The binder covers a mostly helical patch on the N-terminal domain of a DnaA protein from Burkholderiaceae, bordered by a short strand and nearby loops. The surface mixes hydrophobic and polar side chains. Every structure and binding effect described here comes from computation, and none has been measured.

Target sequence: MSNLQNPPALNSTSPLGFWDGAIGALSRELSPQQFKTWIQPLTLVSFEESDHSLTVGAPNRFKLDWIKKTFADRFQELASQYFGAPININFVLAVEGVAPRPNINPERGGP

The starting binder is a nanobody: DVQLQASGGGSVQAGGSLRLSCVASQNIPSGSVMGWYRQVPGSQRERVALISGGITLYAGSVEGRFTISRDNAKNSIYLQMNNLKPEDSAVYYCRANTSRNYWGQGTQVTVSS

Computed backbone of the complex, before any changes:
Amino acid sequence: MSNLQNPPALNSTSPLGFWDGAIGALSRELSPQQFKTWIQPLTLVSFEESDHSLTVGAPNRFKLDWIKKTFADRFQELASQYFGAPININFVLAVEGVAPRPNINPERGGP
Amino acid sequence: DVQLQASGGGSVQAGGSLRLSCVASQNIPSGSVMGWYRQVPGSQRERVALISGGITLYAGSVEGRFTISRDNAKNSIYLQMNNLKPEDSAVYYCRANTSRNYWGQGTQVTVSS
């Protein structure tokens, strides 16, 4: 009898695995209108593995502020369940066509 | 009610390349997770590559050889597969996770040694 190990895709604790699961969970919890209005416009911006920090982007200030007030705890709960450990979730403004400013201290070399 | 159409499979010798395409029947929001999965008969479907926004994830067995990309204007994702190996032979399925999970019909990739 072969007891071959399942392919390890389910063992990956990755930011896209989390995001994929979170979309699924929220789509079941919210009405279609709420999901379309508040969740669908969100994007996964980045994940910094070194400090377990996940960054989620909202398309404008109004949605950003509302998501931080209304869904931040739920996102944190889902992330803690998925990763099995505390993870930092940051919500930022991610305006279409405007790249986030890099955190760089440019030298004042002139001209 | 999204339909996904996968194409680009075929037969190739080891070391060769193929490019898979998956076209969605309508716009998929950029925050949705799309990706490629593969399945060999008798095994579970395994995750190969995911994309959401500008962030990608690859299975370890394909990292460095495969590249997923997304063209929102064409409602499409692609999988560029380089340096193909016999163990890459499988049916490849595209998937979109929006408010529901949508799957394409699959495209066969066969890599001969």

Residues are numbered sequentially along each chain, not by an antibody scheme, and CDR1, CDR2 and CDR3 are the nanobody's binding loops. Each mutant is built on, and compared with, the template, meaning the best design so far. The first template is the starting nanobody, which has no reliable modelled position on the target.

Is Gly53→Arg, in the binder's CDR2, a predicted upgrade over the template?

Result: It is a predicted downgrade. A long, positive side chain replaces flexible glycine, but neither design docks convincingly, so contacts cannot explain the loss.

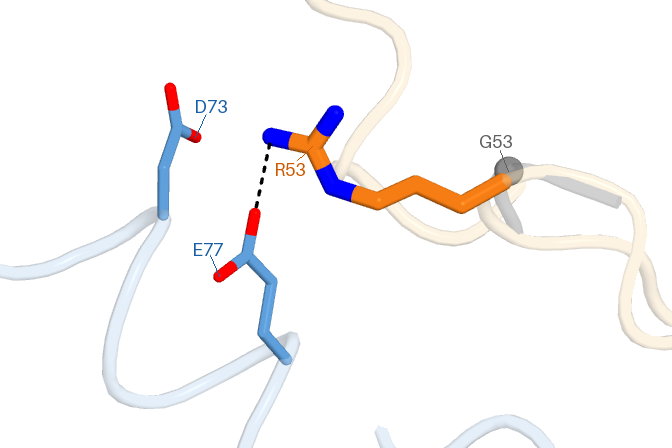
Gly53→Arg with target Asp73 and Glu77; in all close-ups the old side chain is gray, the new one orange and the target's residues blue. Dashes in these pictures mark polar contacts in a single prediction; a bond that most other predictions lack is treated as absent in the text.

Is the CDR1 mutant Val33→Asp expected to bind worse than the template?

Result: Yes, it is predicted to be worse. Its placement stays uncertain. Trading a hydrophobic group for a charge could make this position harder to bury, though that is only an inference.

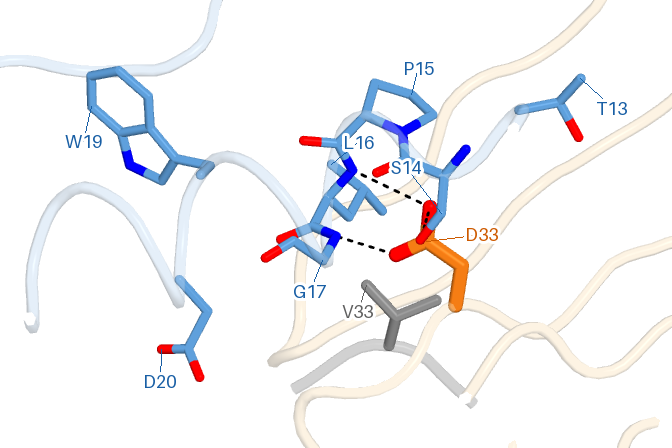
Val33→Asp with target residues including Leu16, Trp19 and Asp20.

Does Asn97→Phe, in CDR3, lose or gain predicted affinity?

Result: It loses predicted affinity. The aromatic ring gives up asparagine's ability to form side-chain hydrogen bonds, and no dependable interface appears.

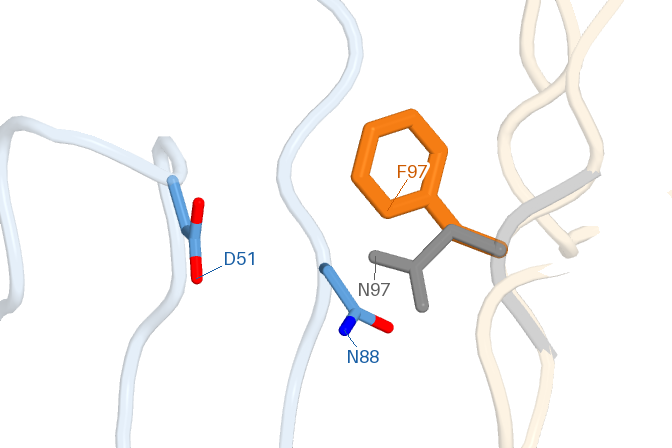
Asn97→Phe with target Asp51 and Asn88.

What is the likely effect of Asn97→Met at the same position?

Result: Likely a loss in binding. A flexible hydrophobic chain also fails to settle the binder, leaving no trustworthy contacts to compare.

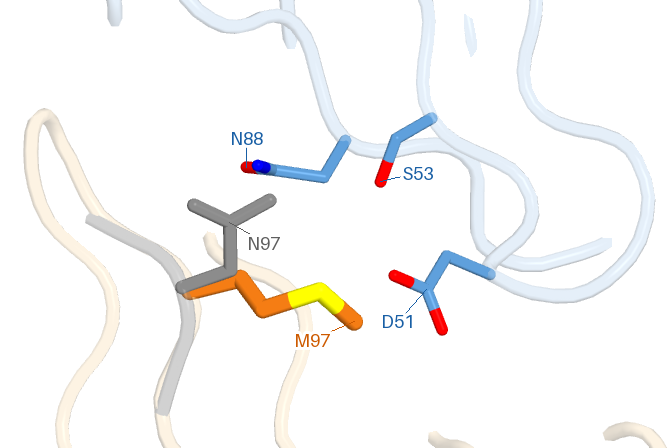
Asn97→Met with target Asp51, Ser53 and Asn88.

Is Ile51→Trp, in CDR2, bad news for predicted binding?

Result: Yes, predicted binding suffers. Docking remains unresolved. This position usually faces into a nanobody's fold, where tryptophan may be too bulky.

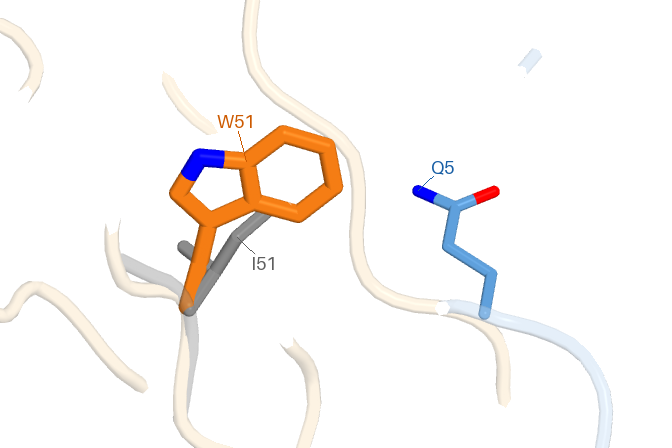
Ile51→Trp with target Gln5.

Is modelled binding tighter or looser after Thr98→Arg in CDR3?

Result: Looser, in the model. The long, charged side chain brings no well-defined complex, so the cause is unclear.

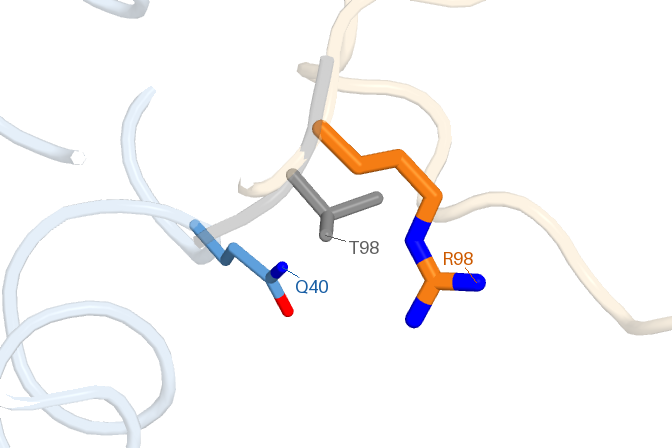
Thr98→Arg with target Gln40.

Is Asn97→Gly, in CDR3, a predicted upgrade?

Result: No, a predicted downgrade, again without a reliable placement. Removing the side chain fails just as enlarging it does, which hints that asparagine itself contributes something.

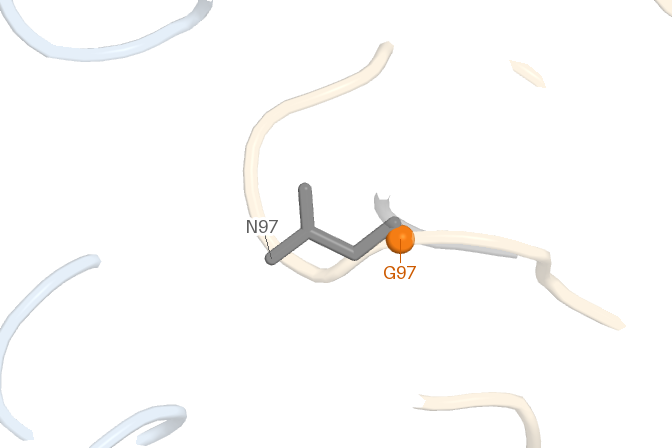
Asn97→Gly, with no target residue close enough to be drawn.

Is the CDR3 mutant Thr98→Ile expected to bind worse than the template?

Result: No, it is predicted to bind better. The binder now takes up a well-defined position, with Ile98 resting against target Gln40. Isoleucine keeps threonine's branched shape but replaces its hydroxyl with hydrocarbon, which may suit the nonpolar stretch of the glutamine side chain. This mutant becomes the template.

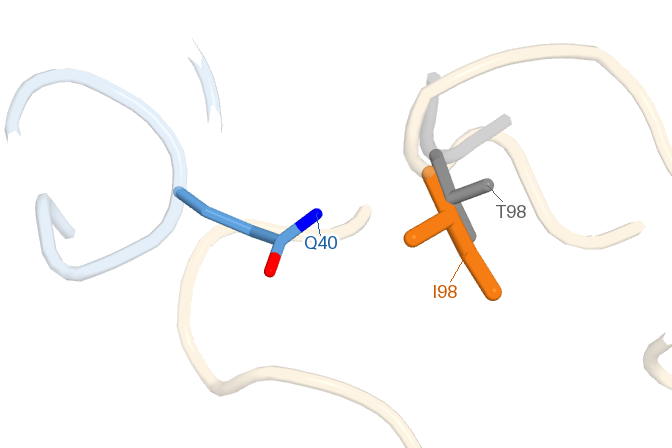
Thr98→Ile with target Gln40.

Do Val33→Leu in CDR1 and Arg95→Lys in CDR3 together lose or gain predicted affinity?

Result: They lose a great deal of predicted affinity. In the template, Val33 nestles against target Leu16, Trp19 and Asp20, while Arg95 forms a salt bridge with Asp20. The mutant no longer docks reliably. Leucine may crowd the site, or lysine may lack arginine's reach and hydrogen-bonding geometry, but the pair cannot be separated here.

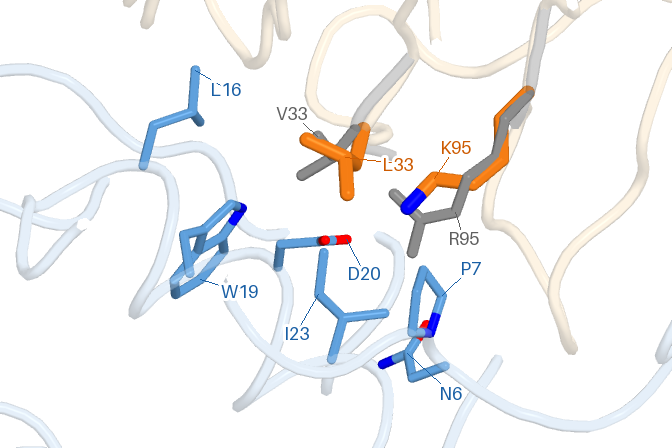
Val33→Leu and Arg95→Lys with target residues including Leu16, Trp19, Asp20 and Ile23.

What is the likely effect of Val33→Phe, in CDR1, on its own?

Result: Likely a large loss in binding. Valine's fit against target Leu16, Trp19 and Asp20 gives way to an uncertain complex. Together with the aspartate and leucine mutants, this suggests a space suited to a small, uncharged side chain.

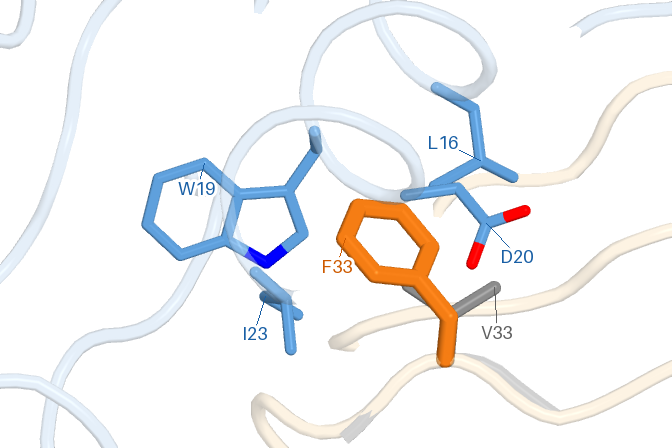
Val33→Phe with target Leu16, Trp19, Asp20 and Ile23.

Is Ser99→Asn, in CDR3, bad news for predicted binding?

Result: No, predicted binding rises sharply. Both serine and asparagine lie against target Phe35. The larger, flat amide might cover the ring better, but the contacts do not explain so large a gain. Asn99 joins Ile98 in the template.

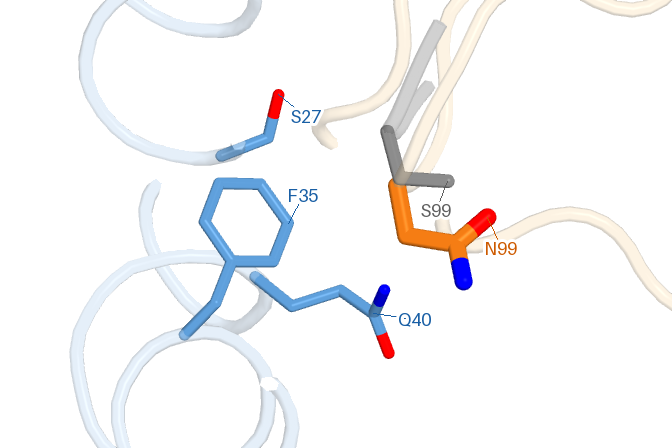
Ser99→Asn with target Ser27, Phe35 and Gln40.

Is modelled binding tighter or looser after Gly31→Pro in CDR1 plus Ile98→Leu in CDR3?

Result: Much looser, in the model. The template's Gly31 hydrogen-bonds through its backbone to target Trp19, and Ile98 by now only grazes target Ile23, Phe35 and Gln40. The mutant has no dependable placement. Proline could lock CDR1 into an unsuitable shape, although leucine may be partly or wholly responsible.

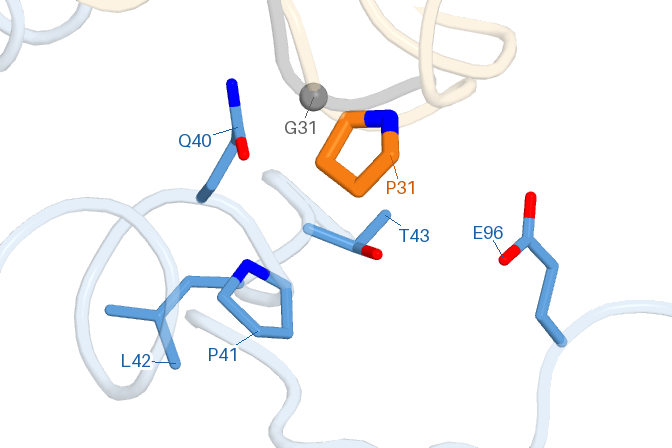
Gly31→Pro with target residues including Gln40, Leu42 and Thr43.

Are Ile55→Met and Leu57→Met, both in CDR2, a predicted upgrade?

Result: Yes, a predicted upgrade. Ile55 touches target Leu16 and Leu44, and Met55 keeps these while reaching Pro15 and Ser46. Position 57 stays on target Leu16 but exchanges Thr13 for Ser14. Elsewhere, binder Val33 loses touch with Leu16. Flexible methionine may spread better over this largely hydrophobic edge, though neither change is tested alone. Both enter the template.

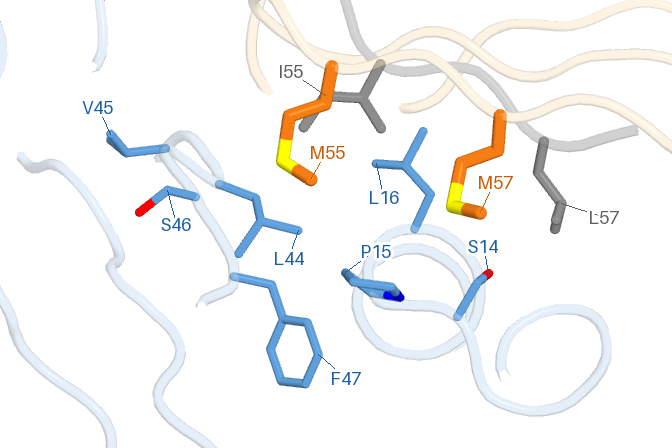
Ile55→Met and Leu57→Met with target residues including Ser14, Pro15, Leu16, Leu44 and Ser46.

Is the mutant with Ser30→Leu in CDR1 and Met57→Leu in CDR2 expected to bind worse than the template?

Result: No, it is predicted to bind better. Ser30 only brushes target Thr43, whereas Leu30 sits against it, plausibly adding nonpolar contact. The restored Leu57 returns from target Ser14 to Thr13 and keeps Leu16. The gain comes despite Val33 leaving target Trp19, Met55 leaving Leu16, and Asn99 losing a backbone hydrogen bond to target Ser27. Credit belongs to the pair, and both changes are carried forward.

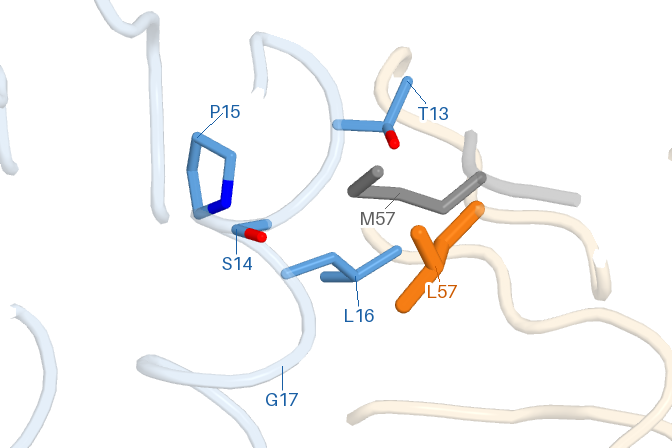
Met57→Leu with target residues including Thr13, Ser14 and Leu16.

Does Asn97→Thr, in CDR3, lose or gain predicted affinity?

Result: It loses predicted affinity heavily. In the template, Asn97 hydrogen-bonds to both the side chain and the backbone of target Asp20 and leans on Ile23. With threonine, the complex becomes uncertain. Its shorter, branched side chain probably cannot reproduce the amide's bonds.

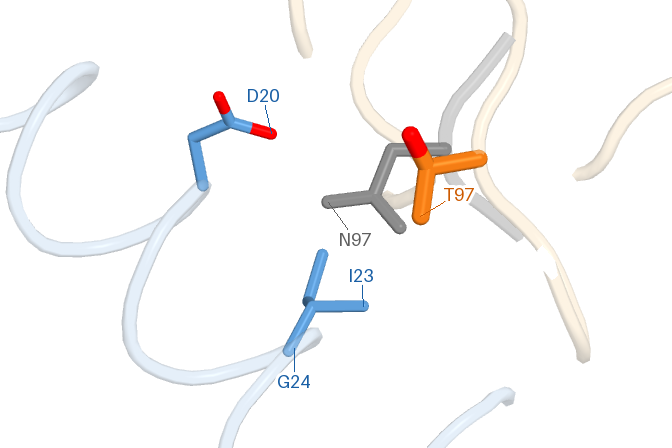
Asn97→Thr with target Asp20, Ile23 and Gly24.

What is the likely effect of Gly31→Ser in CDR1?

Result: Likely no real change in binding. Ser31 keeps the backbone hydrogen bond to target Trp19, adds backbone-to-backbone bonds with Gln40 and Leu42, and presses against Gln40. The binder shifts, and its Val33 regains target Leu16 and Trp19. These extra contacts bring no clear predicted benefit, so the template keeps glycine.

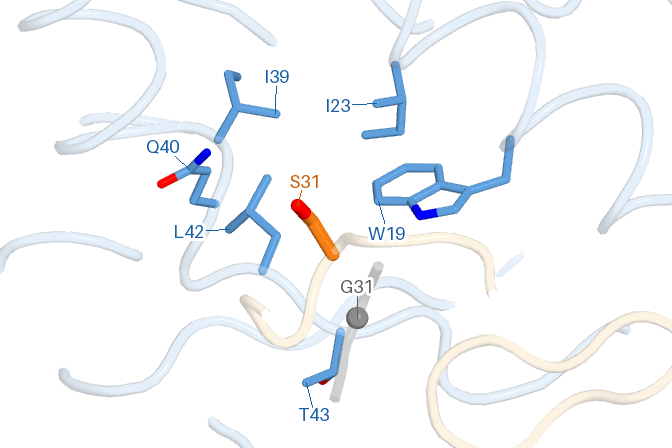
Gly31→Ser with target residues including Trp19, Gln40 and Leu42.

Is Ser32→Ile, in CDR1, bad news for predicted binding?

Result: Yes, predicted binding suffers badly. Ser32 skims target Ile23, while Ile32 skims Gln40 instead, and binder Pro29 loses its contact with Gln40. The bulkier side chain may displace the loop without gaining a good contact of its own.

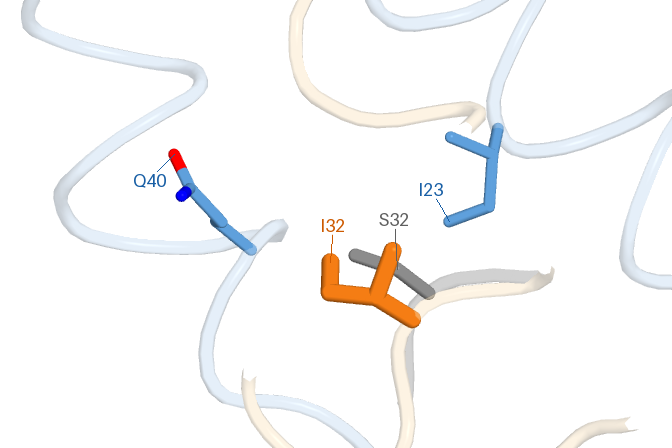
Ser32→Ile with target Ile23 and Gln40.

Is modelled binding tighter or looser after Asn97→Asp in CDR3?

Result: Much looser, in the model. Asparagine's bonds to target Asp20 and its contact with Ile23 give way to an unreliable placement. Aspartate has nearly the same shape, but it lacks the amide hydrogen-bond donor and would bring a negative charge next to Asp20. The need for a well-placed donor could explain why all the replacements at this position fail.

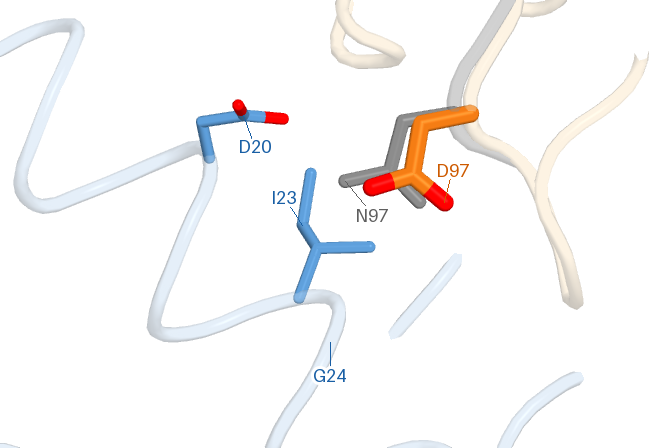
Asn97→Asp with target Asp20, Ile23 and Gly24.

The best design overall carries Ser30→Leu, Ile55→Met, Thr98→Ile and Ser99→Asn, with position 57 back at its original leucine. It is predicted to bind far better than the starting nanobody, and its interface is modelled with confidence.

Final sequence: DVQLQASGGGSVQAGGSLRLSCVASQNIPLGSVMGWYRQVPGSQRERVALISGGMTLYAGSVEGRFTISRDNAKNSIYLQMNNLKPEDSAVYYCRANINRNYWGQGTQVTVSS

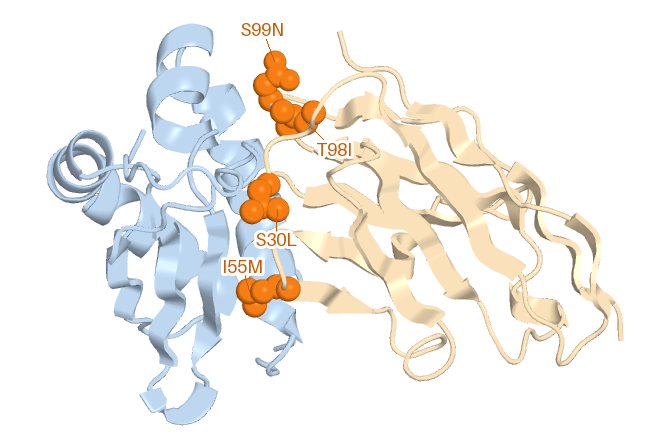
The whole final complex, with the target pale blue, the binder pale orange and the side chains that differ from the start as orange spheres.

What does this target want from a binder? The predictions favor a precise polar arrangement around target Asp20: a salt bridge from binder Arg95, hydrogen bonds from the amide of Asn97, which also meets target Ile23, and a small hydrophobic Val33 alongside.

Around that centre, they favor mostly nonpolar cover. Binder Leu50, Ser52 and Leu57 meet target Leu16, with Leu50 also touching Asp20 and Leu57 touching Thr13. Binder Met55 spans target Pro15, Leu44 and Ser46, while Pro29 and Leu30 rest on target Gln40 and Thr43. In CDR3, branched, hydrophobic isoleucine is preferred at 98, although its final contact is minor, and asparagine at 99 lies against target Phe35. Binder position 31 does well with glycine or serine, whose backbone bonds to target Trp19.

The predictions argue against replacing Asn97, putting bulk or negative charge at 33, enlarging Ser32 to isoleucine, and placing tryptophan at 51 or arginine at 53 or 98. Lysine at 95, proline at 31 and leucine at 33 or 98 also call for caution, though each fares badly only as part of a pair.